Mutating a nanobody against a Bosea DNA transformation protein

The target is a DNA transformation protein from an unclassified Bosea, possibly a single domain of it: MEVAALEDVFAPLGPVQIRRMFGGRGIYADGLMFALEIGGVIYLKTCEANRSAFRESGSEPFRYVSRGAERETSYWRLPDNALDDPDILAGWVTLARQAATTTATVRRRGSLARKLPR

The starting binder is a 124-residue nanobody: QVKLEESGGGSVQTGGSLRLTCAASGRTDSIDVAGWFRQAPGKEREFVSGINYVLRSTGYADSVKGRFTISRDNAKNTVDLQMNSLKPEDTAIYYCAATRFPGSDYDPYEYDYWGQGTQVTVSS

Backbone model:
Amino acid sequence: MEVAALEDVFAPLGPVQIRRMFGGRGIYADGLMFALEIGGVIYLKTCEANRSAFRESGSEPFRYVSRGAERETSYWRLPDNALDDPDILAGWVTLARQAATTTATVRRRGSLARKLPR
Amino acid sequence: QVKLEESGGGSVQTGGSLRLTCAASGRTDSIDVAGWFRQAPGKEREFVSGINYVLRSTGYADSVKGRFTISRDNAKNTVDLQMNSLKPEDTAIYYCAATRFPGSDYDPYEYDYWGQGTQVTVSS
Repeated sequence: MEVAALEDVFAPLGPVQIRRMFGGRGIYADGLMFALEIGGVIYLKTCEANRSAFRESGSEPFRYVSRGAERETSYWRLPDNALDDPDILAGWVTLARQAATTTATVRRRGSLARKLPR
Repeated sequence: QVKLEESGGGSVQTGGSLRLTCAASGRTDSIDVAGWFRQAPGKEREFVSGINYVLRSTGYADSVKGRFTISRDNAKNTVDLQMNSLKPEDTAIYYCAATRFPGSDYDPYEYDYWGQGTQVTVSS
């Protein structure tokens, strides 16, 4: 997906930053990644509290094979109809941004408790 | 379950070269992404270079592109950073990091395993 097209998807929902990653794009709001794009497909960050909503919509996690084992990520495919309706898209992005905030809060507490090299 | 250990840091003059090595031990089957970050005094830790084994891709910060090369040796479980044409602004503590594939490889908070860091000093 072209960066400009990806920017257009999220622009109505507020400012985002798109950063290259190995093999795709990371989509950030307020310094937190809440979505990623791989191979033209947008995946949204999920957490335990909201993952069932994604599952009930027919979404699936981004999966990959590593060293003979299939693995799942916490990023789930944007439901198919979200790109056709801004209100639907806004709802899913709200869940993804909440998940990103929740994940960042947990990691910051864990990182502060666990020493990072200075 | 993964232990990372950096080596190869030191002092060099502007225009010089250094090669950093990150040795991984333990459950190395838990590594899908490995990278190098650096932190100068008073600044945030920043991405330098990374390699994604799953997507078979590499990445470089714009400030080091063309000067630094990341490579791996699966037999030795090492990831190396060859640093050429060094500048004073490359002075920092360099950290090796590794994780299972999380999505974002530029974000230090997405990495589960960290080395202790090795100092690189580039003098004028």

Residues are numbered sequentially along each chain, not by an antibody scheme. The site combines a strand and loop running from target Arg19 to Gly23, neighbouring strands and loops bearing Tyr28, Tyr64 and Arg67, and a helix bearing Arg107. It is rich in arginines and aromatic rings. The nanobody's CDR1 lies near target Arg67, CDR2 rests against Phe22 and Tyr64, and CDR3 stretches across the site to the helix.

All structures and binding effects described here are computed, not measured. Each design carries one mutation in the nanobody and is compared with the parent, the best design up to that point.

Ser104Asp, in CDR3, is predicted to bind much more tightly. The serine donates or accepts a hydrogen bond with target Tyr28. Aspartate also bonds to this tyrosine and adds packing against its ring and against target Met33. Elsewhere, binder Val54, Phe101 and Tyr109 gain contact with target Ser66, Tyr75 and Arg108, respectively. The slightly larger polar group seems to fill the space better, and its negative charge may suit so basic a surface, although it forms no salt bridge. This design becomes the parent.

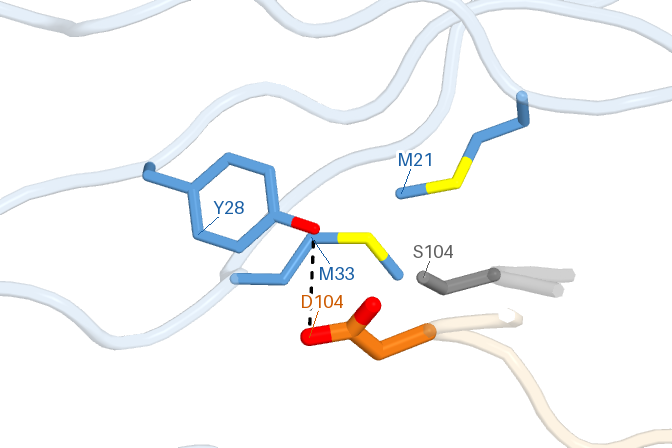
Ser104Asp beside target Met21, Tyr28 and Met33, with the old side chain in gray, the new one in orange and target residues in blue. Each close-up shows one of several predicted models, with close polar atoms joined by dashes; the description keeps to bonds found in a majority of the models.

With Asp105Leu, at the next CDR3 position, computed binding goes up. The aspartate lies against target Met21 and Phe22 and hydrogen bonds to the Phe22 backbone. Leucine gives up that bond but packs on the same residues. The binder also loses backbone hydrogen bonds from Arg45 to target Pro117 and from Ser57 to target Phe22, along with Phe47's contact with Phe22. Placing a hydrocarbon instead of a charge against these greasy side chains probably outweighs the losses. The parent now carries both Asp104 and Leu105.

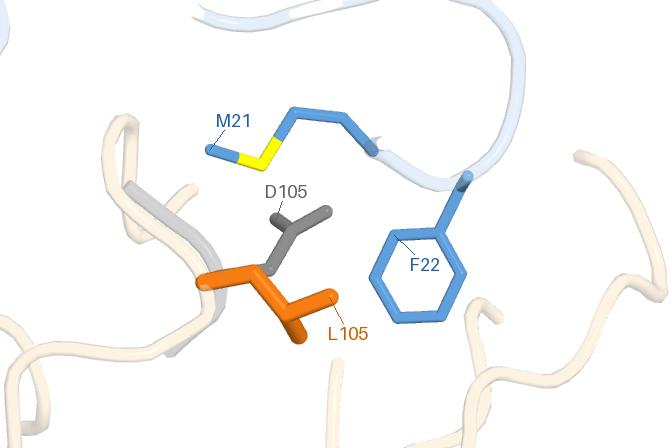
Asp105Leu next to target Met21 and Phe22.

Leu105Met gives a much poorer predicted binder. Methionine still touches target Met21 and Phe22, but the nanobody shifts on the target and its Phe101 loses contact with target Tyr75. Both side chains are hydrophobic, so the difference may lie in shape: methionine is longer, unbranched and more flexible. Leucine stays.

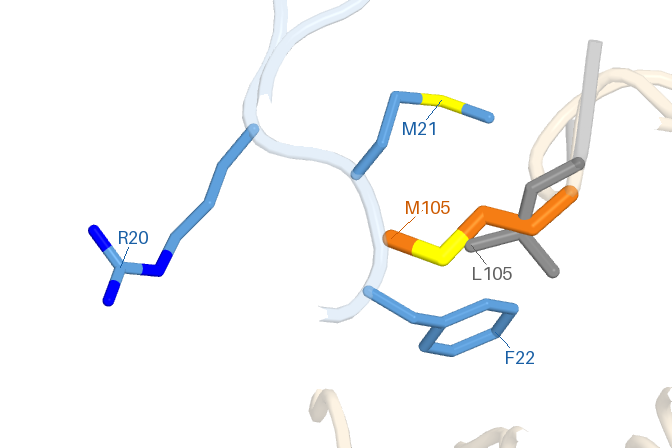
Leu105Met with target Arg20, Met21 and Phe22.

Asp104Trp is predicted to bind far more weakly. Tryptophan spreads over target Arg19, Arg20, Met21 and Tyr28, but the hydrogen bond to Tyr28 and the packing on Met33 are gone. The binder moves, and its Val33 comes away from target Phe22. The indole is probably too large for the spot that aspartate fills, and touching more residues does not compensate.

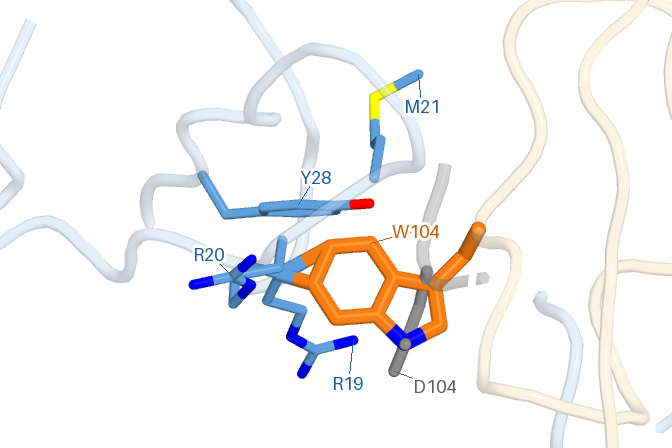
Asp104Trp with target Arg19, Arg20, Met21 and Tyr28, the old binder laid onto the new pose.

Computed binding drops sharply with Glu110Gln, further along CDR3. The glutamate packs against target Arg107 on the helix and forms a salt bridge with it. Glutamine has nearly the same shape and keeps the packing, but it is neutral and cannot make the bridge. Binder Phe101 also loses touch with target Leu36. So close a substitution points to the charge as the important feature.

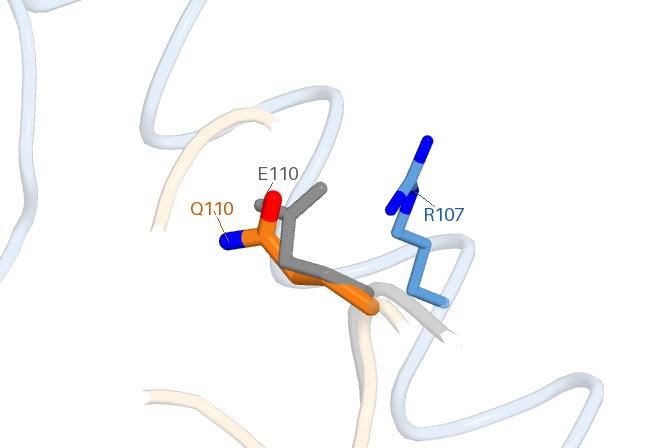
Glu110Gln facing target Arg107.

Tyr53Asp, in CDR2, is a poorer predicted binder than the parent. Tyrosine only grazes target Arg67, and aspartate does the same, forming no salt bridge. Packing is lost elsewhere, between binder Val54 and target Ser66, Phe101 and Tyr75, and Glu110 and Arg107, despite new contacts around target Gly23 and Tyr64. The effect appears indirect, and an acid merely near an arginine brings no predicted benefit here.

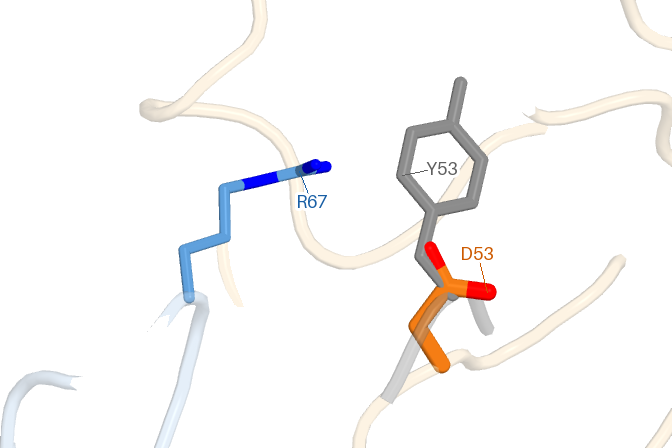
Tyr53Asp near target Arg67.

For Ile31Thr, in CDR1, predicted binding is much weaker. The isoleucine has only marginal contact with target Arg67, and the threonine variant cannot be placed reliably on the target. So faint a contact does not explain the result. Isoleucine may help hold the loop in shape, but that is conjecture.

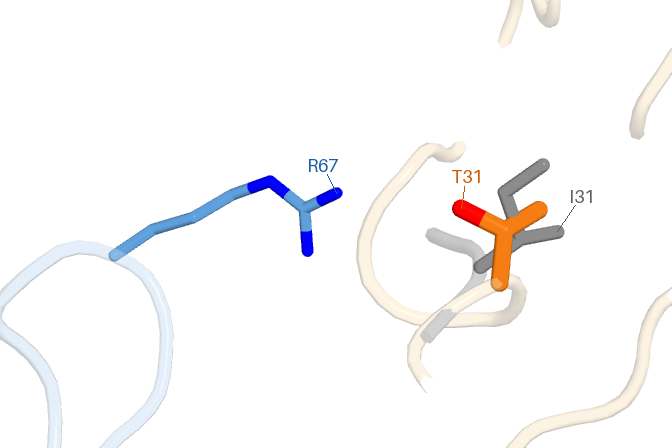
Ile31Thr near target Arg67.

Tyr109Glu, in CDR3, lowers computed binding steeply. The tyrosine lies against target Arg108, Ser111 and Leu116. Glutamate loses this packing, leaving a backbone hydrogen bond to target Arg107, and binder Trp114 parts from Leu116 as well. Although arginines are close, the position seems to need the broad face of a ring more than a negative charge.

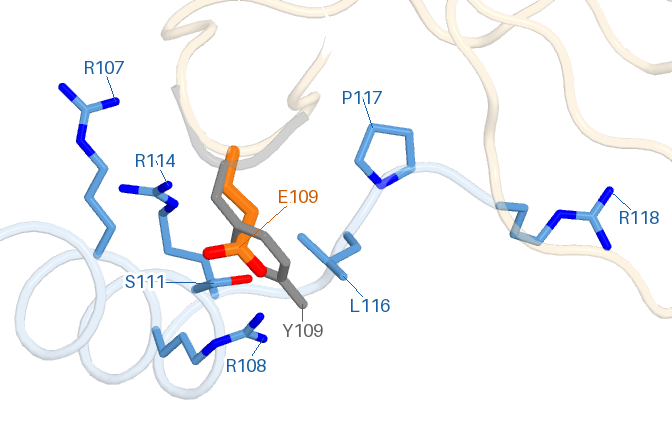
Tyr109Glu with target Arg107, Arg108, Ser111, Arg114, Leu116, Pro117 and Arg118.

Asp29Gln, in CDR1, leaves predicted binding about the same. Aspartate packs on target Arg67, whereas the glutamine residue makes a backbone hydrogen bond to it. Binder Thr28 loses its own backbone bond to Arg67, Asp32 gains a salt bridge with it, and Arg100 comes near its like charge. These exchanges around a flexible side chain seem to cancel, and the parent is kept.

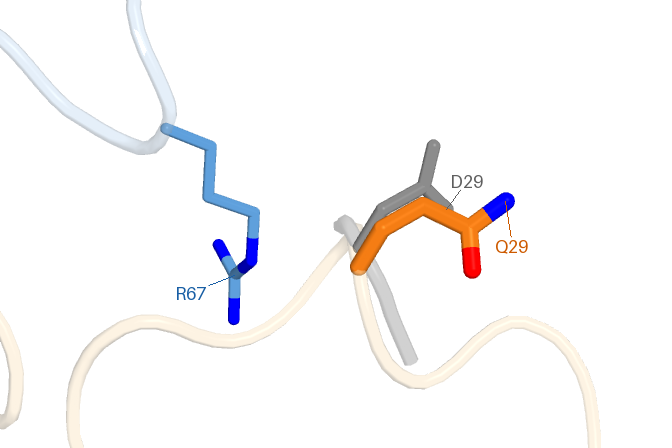
Asp29Gln beside target Arg67.

Asp112Glu, in CDR3, is predicted to bind much more weakly. Aspartate just brushes target Arg107, while the longer glutamate brushes target Arg114 instead. Across the interface, binder Phe101 exchanges its packing on target Leu36 and Tyr75 for contact with Phe62. The local contacts say little about so large a change, though the extra methylene may disturb how CDR3 sits.

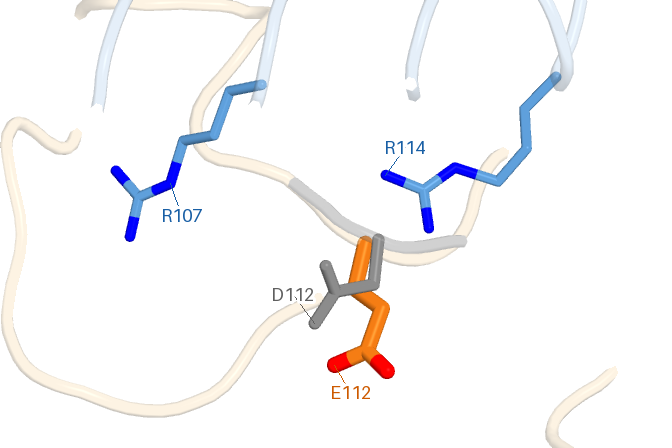
Asp112Glu with target Arg107 and Arg114.

Computed binding goes down with Arg100Tyr, near the start of CDR3. The arginine packs against target Arg71, putting positive charges close together. Tyrosine removes that pairing and packs on both Arg71 and target Tyr64, and binder Asp32 gains a salt bridge to target Arg67. The only loss is binder Glu110's packing on target Arg107. The contacts would suggest an improvement, so they do not account for the result.

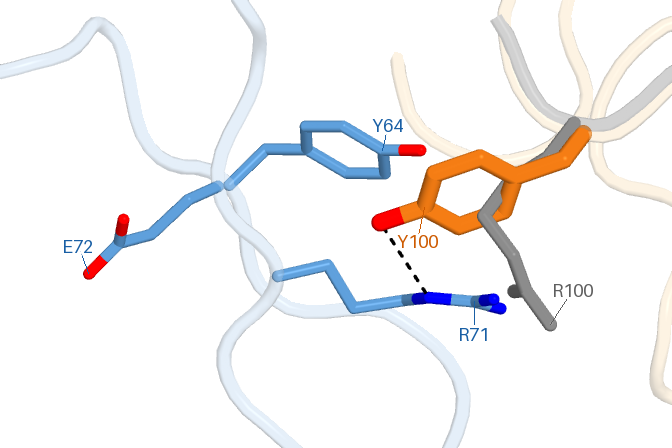
Arg100Tyr with target Tyr64, Arg71 and Glu72.

Gly59Trp, in CDR2, makes a far poorer predicted binder. Glycine scarcely reaches target Phe22, whereas tryptophan packs on both Phe22 and Arg20. Binder Ser57, however, loses its contact with Phe22, and Arg100 approaches the like charge of target Arg67, which also gains a salt bridge to binder Asp32. The large ring may crowd the binder residues already gathered around Phe22.

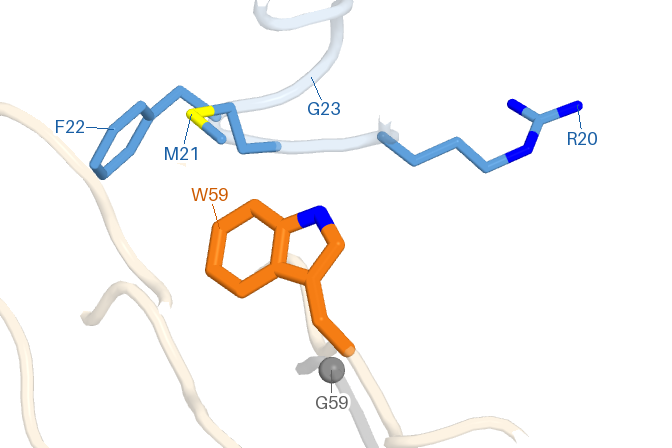
Gly59Trp with target Arg20, Met21, Phe22 and Gly23.

With Leu105Phe, predicted binding is far weaker. Leucine fits against target Met21 and Phe22, but the phenylalanine variant settles into no dependable position, so its contacts cannot be read. Together with the aspartate and methionine results, this suggests a space suited to a compact, branched hydrocarbon.

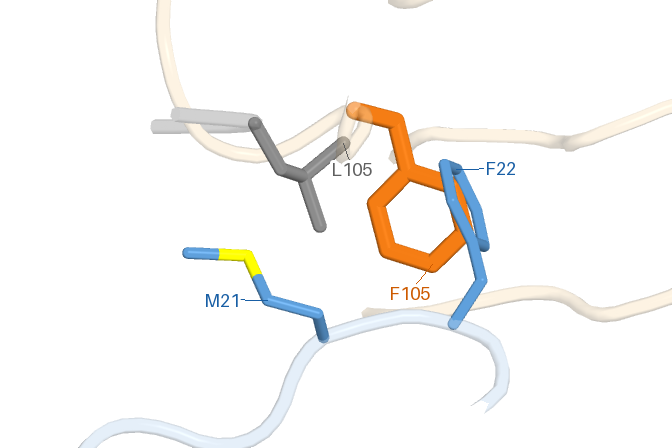
Leu105Phe with target Met21 and Phe22, the variant laid onto the parent's pose.

Asp104Val sends computed binding well down. Valine is close to aspartate in size but cannot hydrogen bond to target Tyr28, and it makes only glancing contact with Tyr28 and Met33. Binder Val54 and Arg100 also lose their packing on target Ser66 and Arg71, respectively. Being small is evidently not enough at this position.

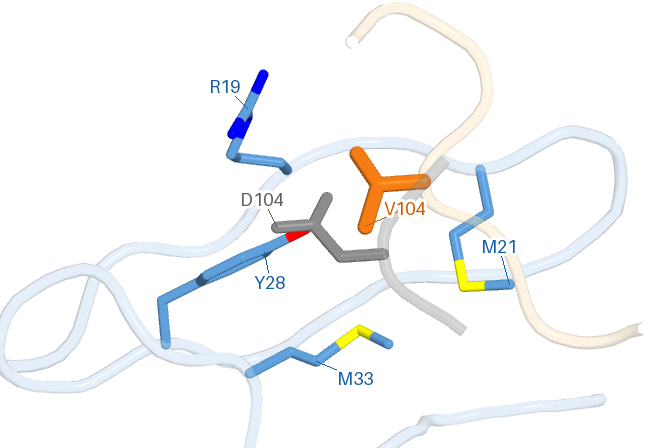
Asp104Val with target Arg19, Met21, Tyr28 and Met33.

Asp104Ser, which restores the original residue while keeping Leu105, is predicted to bind much more weakly. The aspartate's hydrogen bond and packing at target Tyr28 and Met33 have nothing to be compared with, because the model finds no convincing arrangement for this variant. Leu105 apparently cannot anchor the loop without Asp104. Of the residues tried at 104, only aspartate is seen to combine the hydrogen bond with close packing.

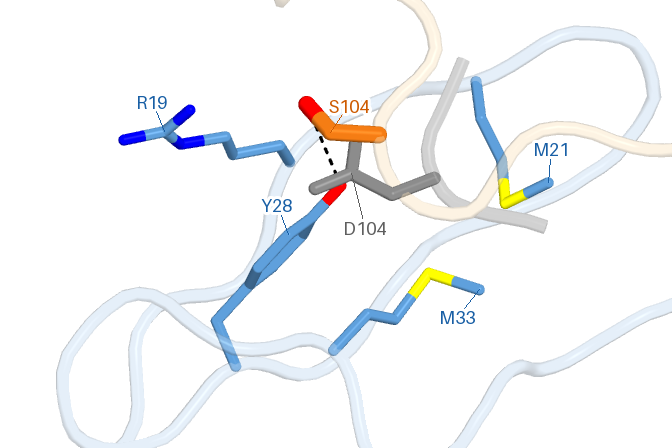
Asp104Ser with target Arg19, Met21, Tyr28 and Met33.

Gly50Thr, in CDR2, has no clear effect on computed binding. Threonine turns glycine's faint contact with target Phe22 into packing. Binder Gly103 gains a backbone hydrogen bond to target Tyr75, while Phe101 trades target Leu36 for Phe62. There seems to be room for a small side chain but no net gain from it, so the parent stays.

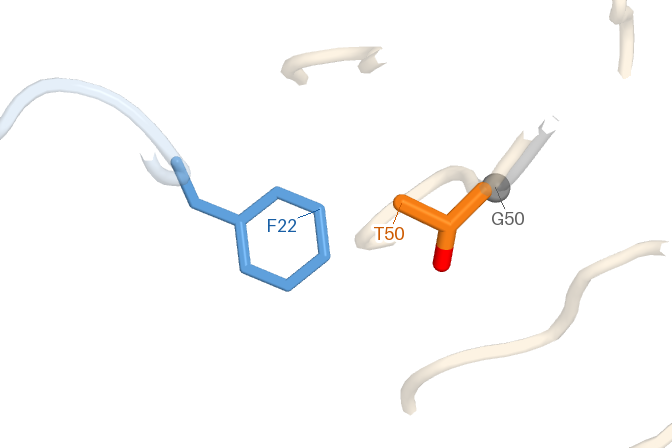
Gly50Thr next to target Phe22.

Tyr106Ile, in CDR3, is a much poorer predicted binder. The tyrosine packs on target Arg19 and Met21 and hydrogen bonds to the backbone of Arg20. Isoleucine retains only the Arg19 contact, and binder Phe101 loses its packing on target Leu36 and Tyr75. A shorter aliphatic group probably cannot replace both the ring's reach and the hydrogen bond.

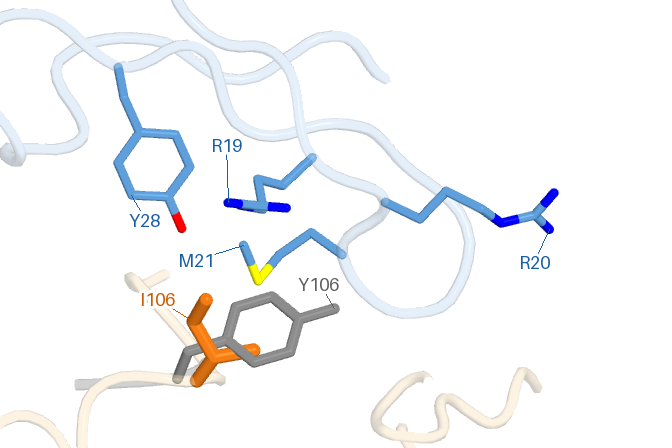
Tyr106Ile with target Arg19, Arg20, Met21 and Tyr28.

Predicted binding also falls greatly with Tyr106Asp. The parent's tyrosine spans target Arg19, Arg20 and Met21, while the aspartate variant yields no trustworthy complex. An acid might seem a natural partner for these arginines, but both replacements suggest that the position depends on tyrosine's ring and hydrogen bonding together.

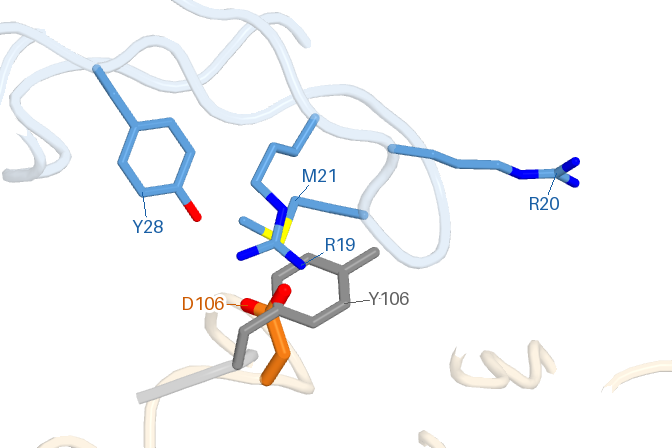
Tyr106Asp with target Arg19, Arg20, Met21 and Tyr28, the variant laid onto the parent's pose.

The best design overall carries Ser104Asp and Asp105Leu. It is predicted to bind much more tightly than the starting nanobody, and its interface is modelled with confidence.

Its sequence is: QVKLEESGGGSVQTGGSLRLTCAASGRTDSIDVAGWFRQAPGKEREFVSGINYVLRSTGYADSVKGRFTISRDNAKNTVDLQMNSLKPEDTAIYYCAATRFPGDLYDPYEYDYWGQGTQVTVSS

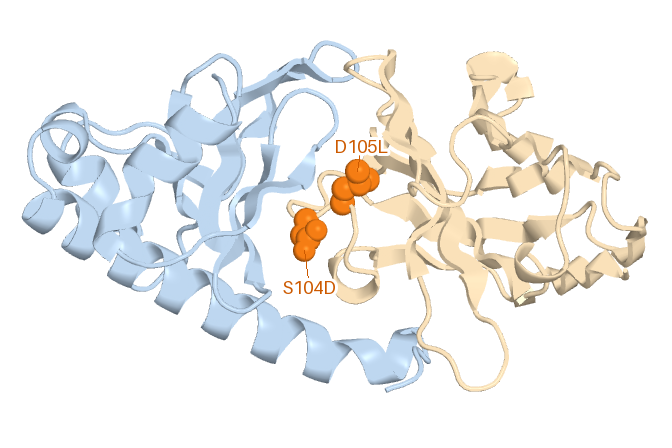
The final complex, with the target in pale blue, the binder in pale orange and the side chains that differ from the start as orange spheres.

The predictions favor a binder whose CDR3 carries the interface through two groups of residues. In the first, position 104 wants a small acid that hydrogen bonds to target Tyr28 and packs on Met33, position 105 a leucine against target Met21 and Phe22, and position 106 a tyrosine along target Arg19 to Met21. In the second, position 109 wants a ring against target Arg108, Ser111 and Leu116, and position 110 a negative charge paired with target Arg107. Binder Phe101 is never mutated, but many poorer predicted binders lose its packing on target Leu36 or Tyr75, so that contact looks worth preserving.

The predictions disfavor bulky rings at binder positions 59, 104 and 105, and acids in place of the tyrosines at 53, 106 and 109, however basic the target looks. They also favor leaving Ile31, Arg100 and Asp112 alone, for reasons the contacts do not reveal. Gln29 and Thr50 are tolerated without benefit. On this surface, computed binding seems to depend more on each side chain fitting its own spot than on added bulk or overall charge.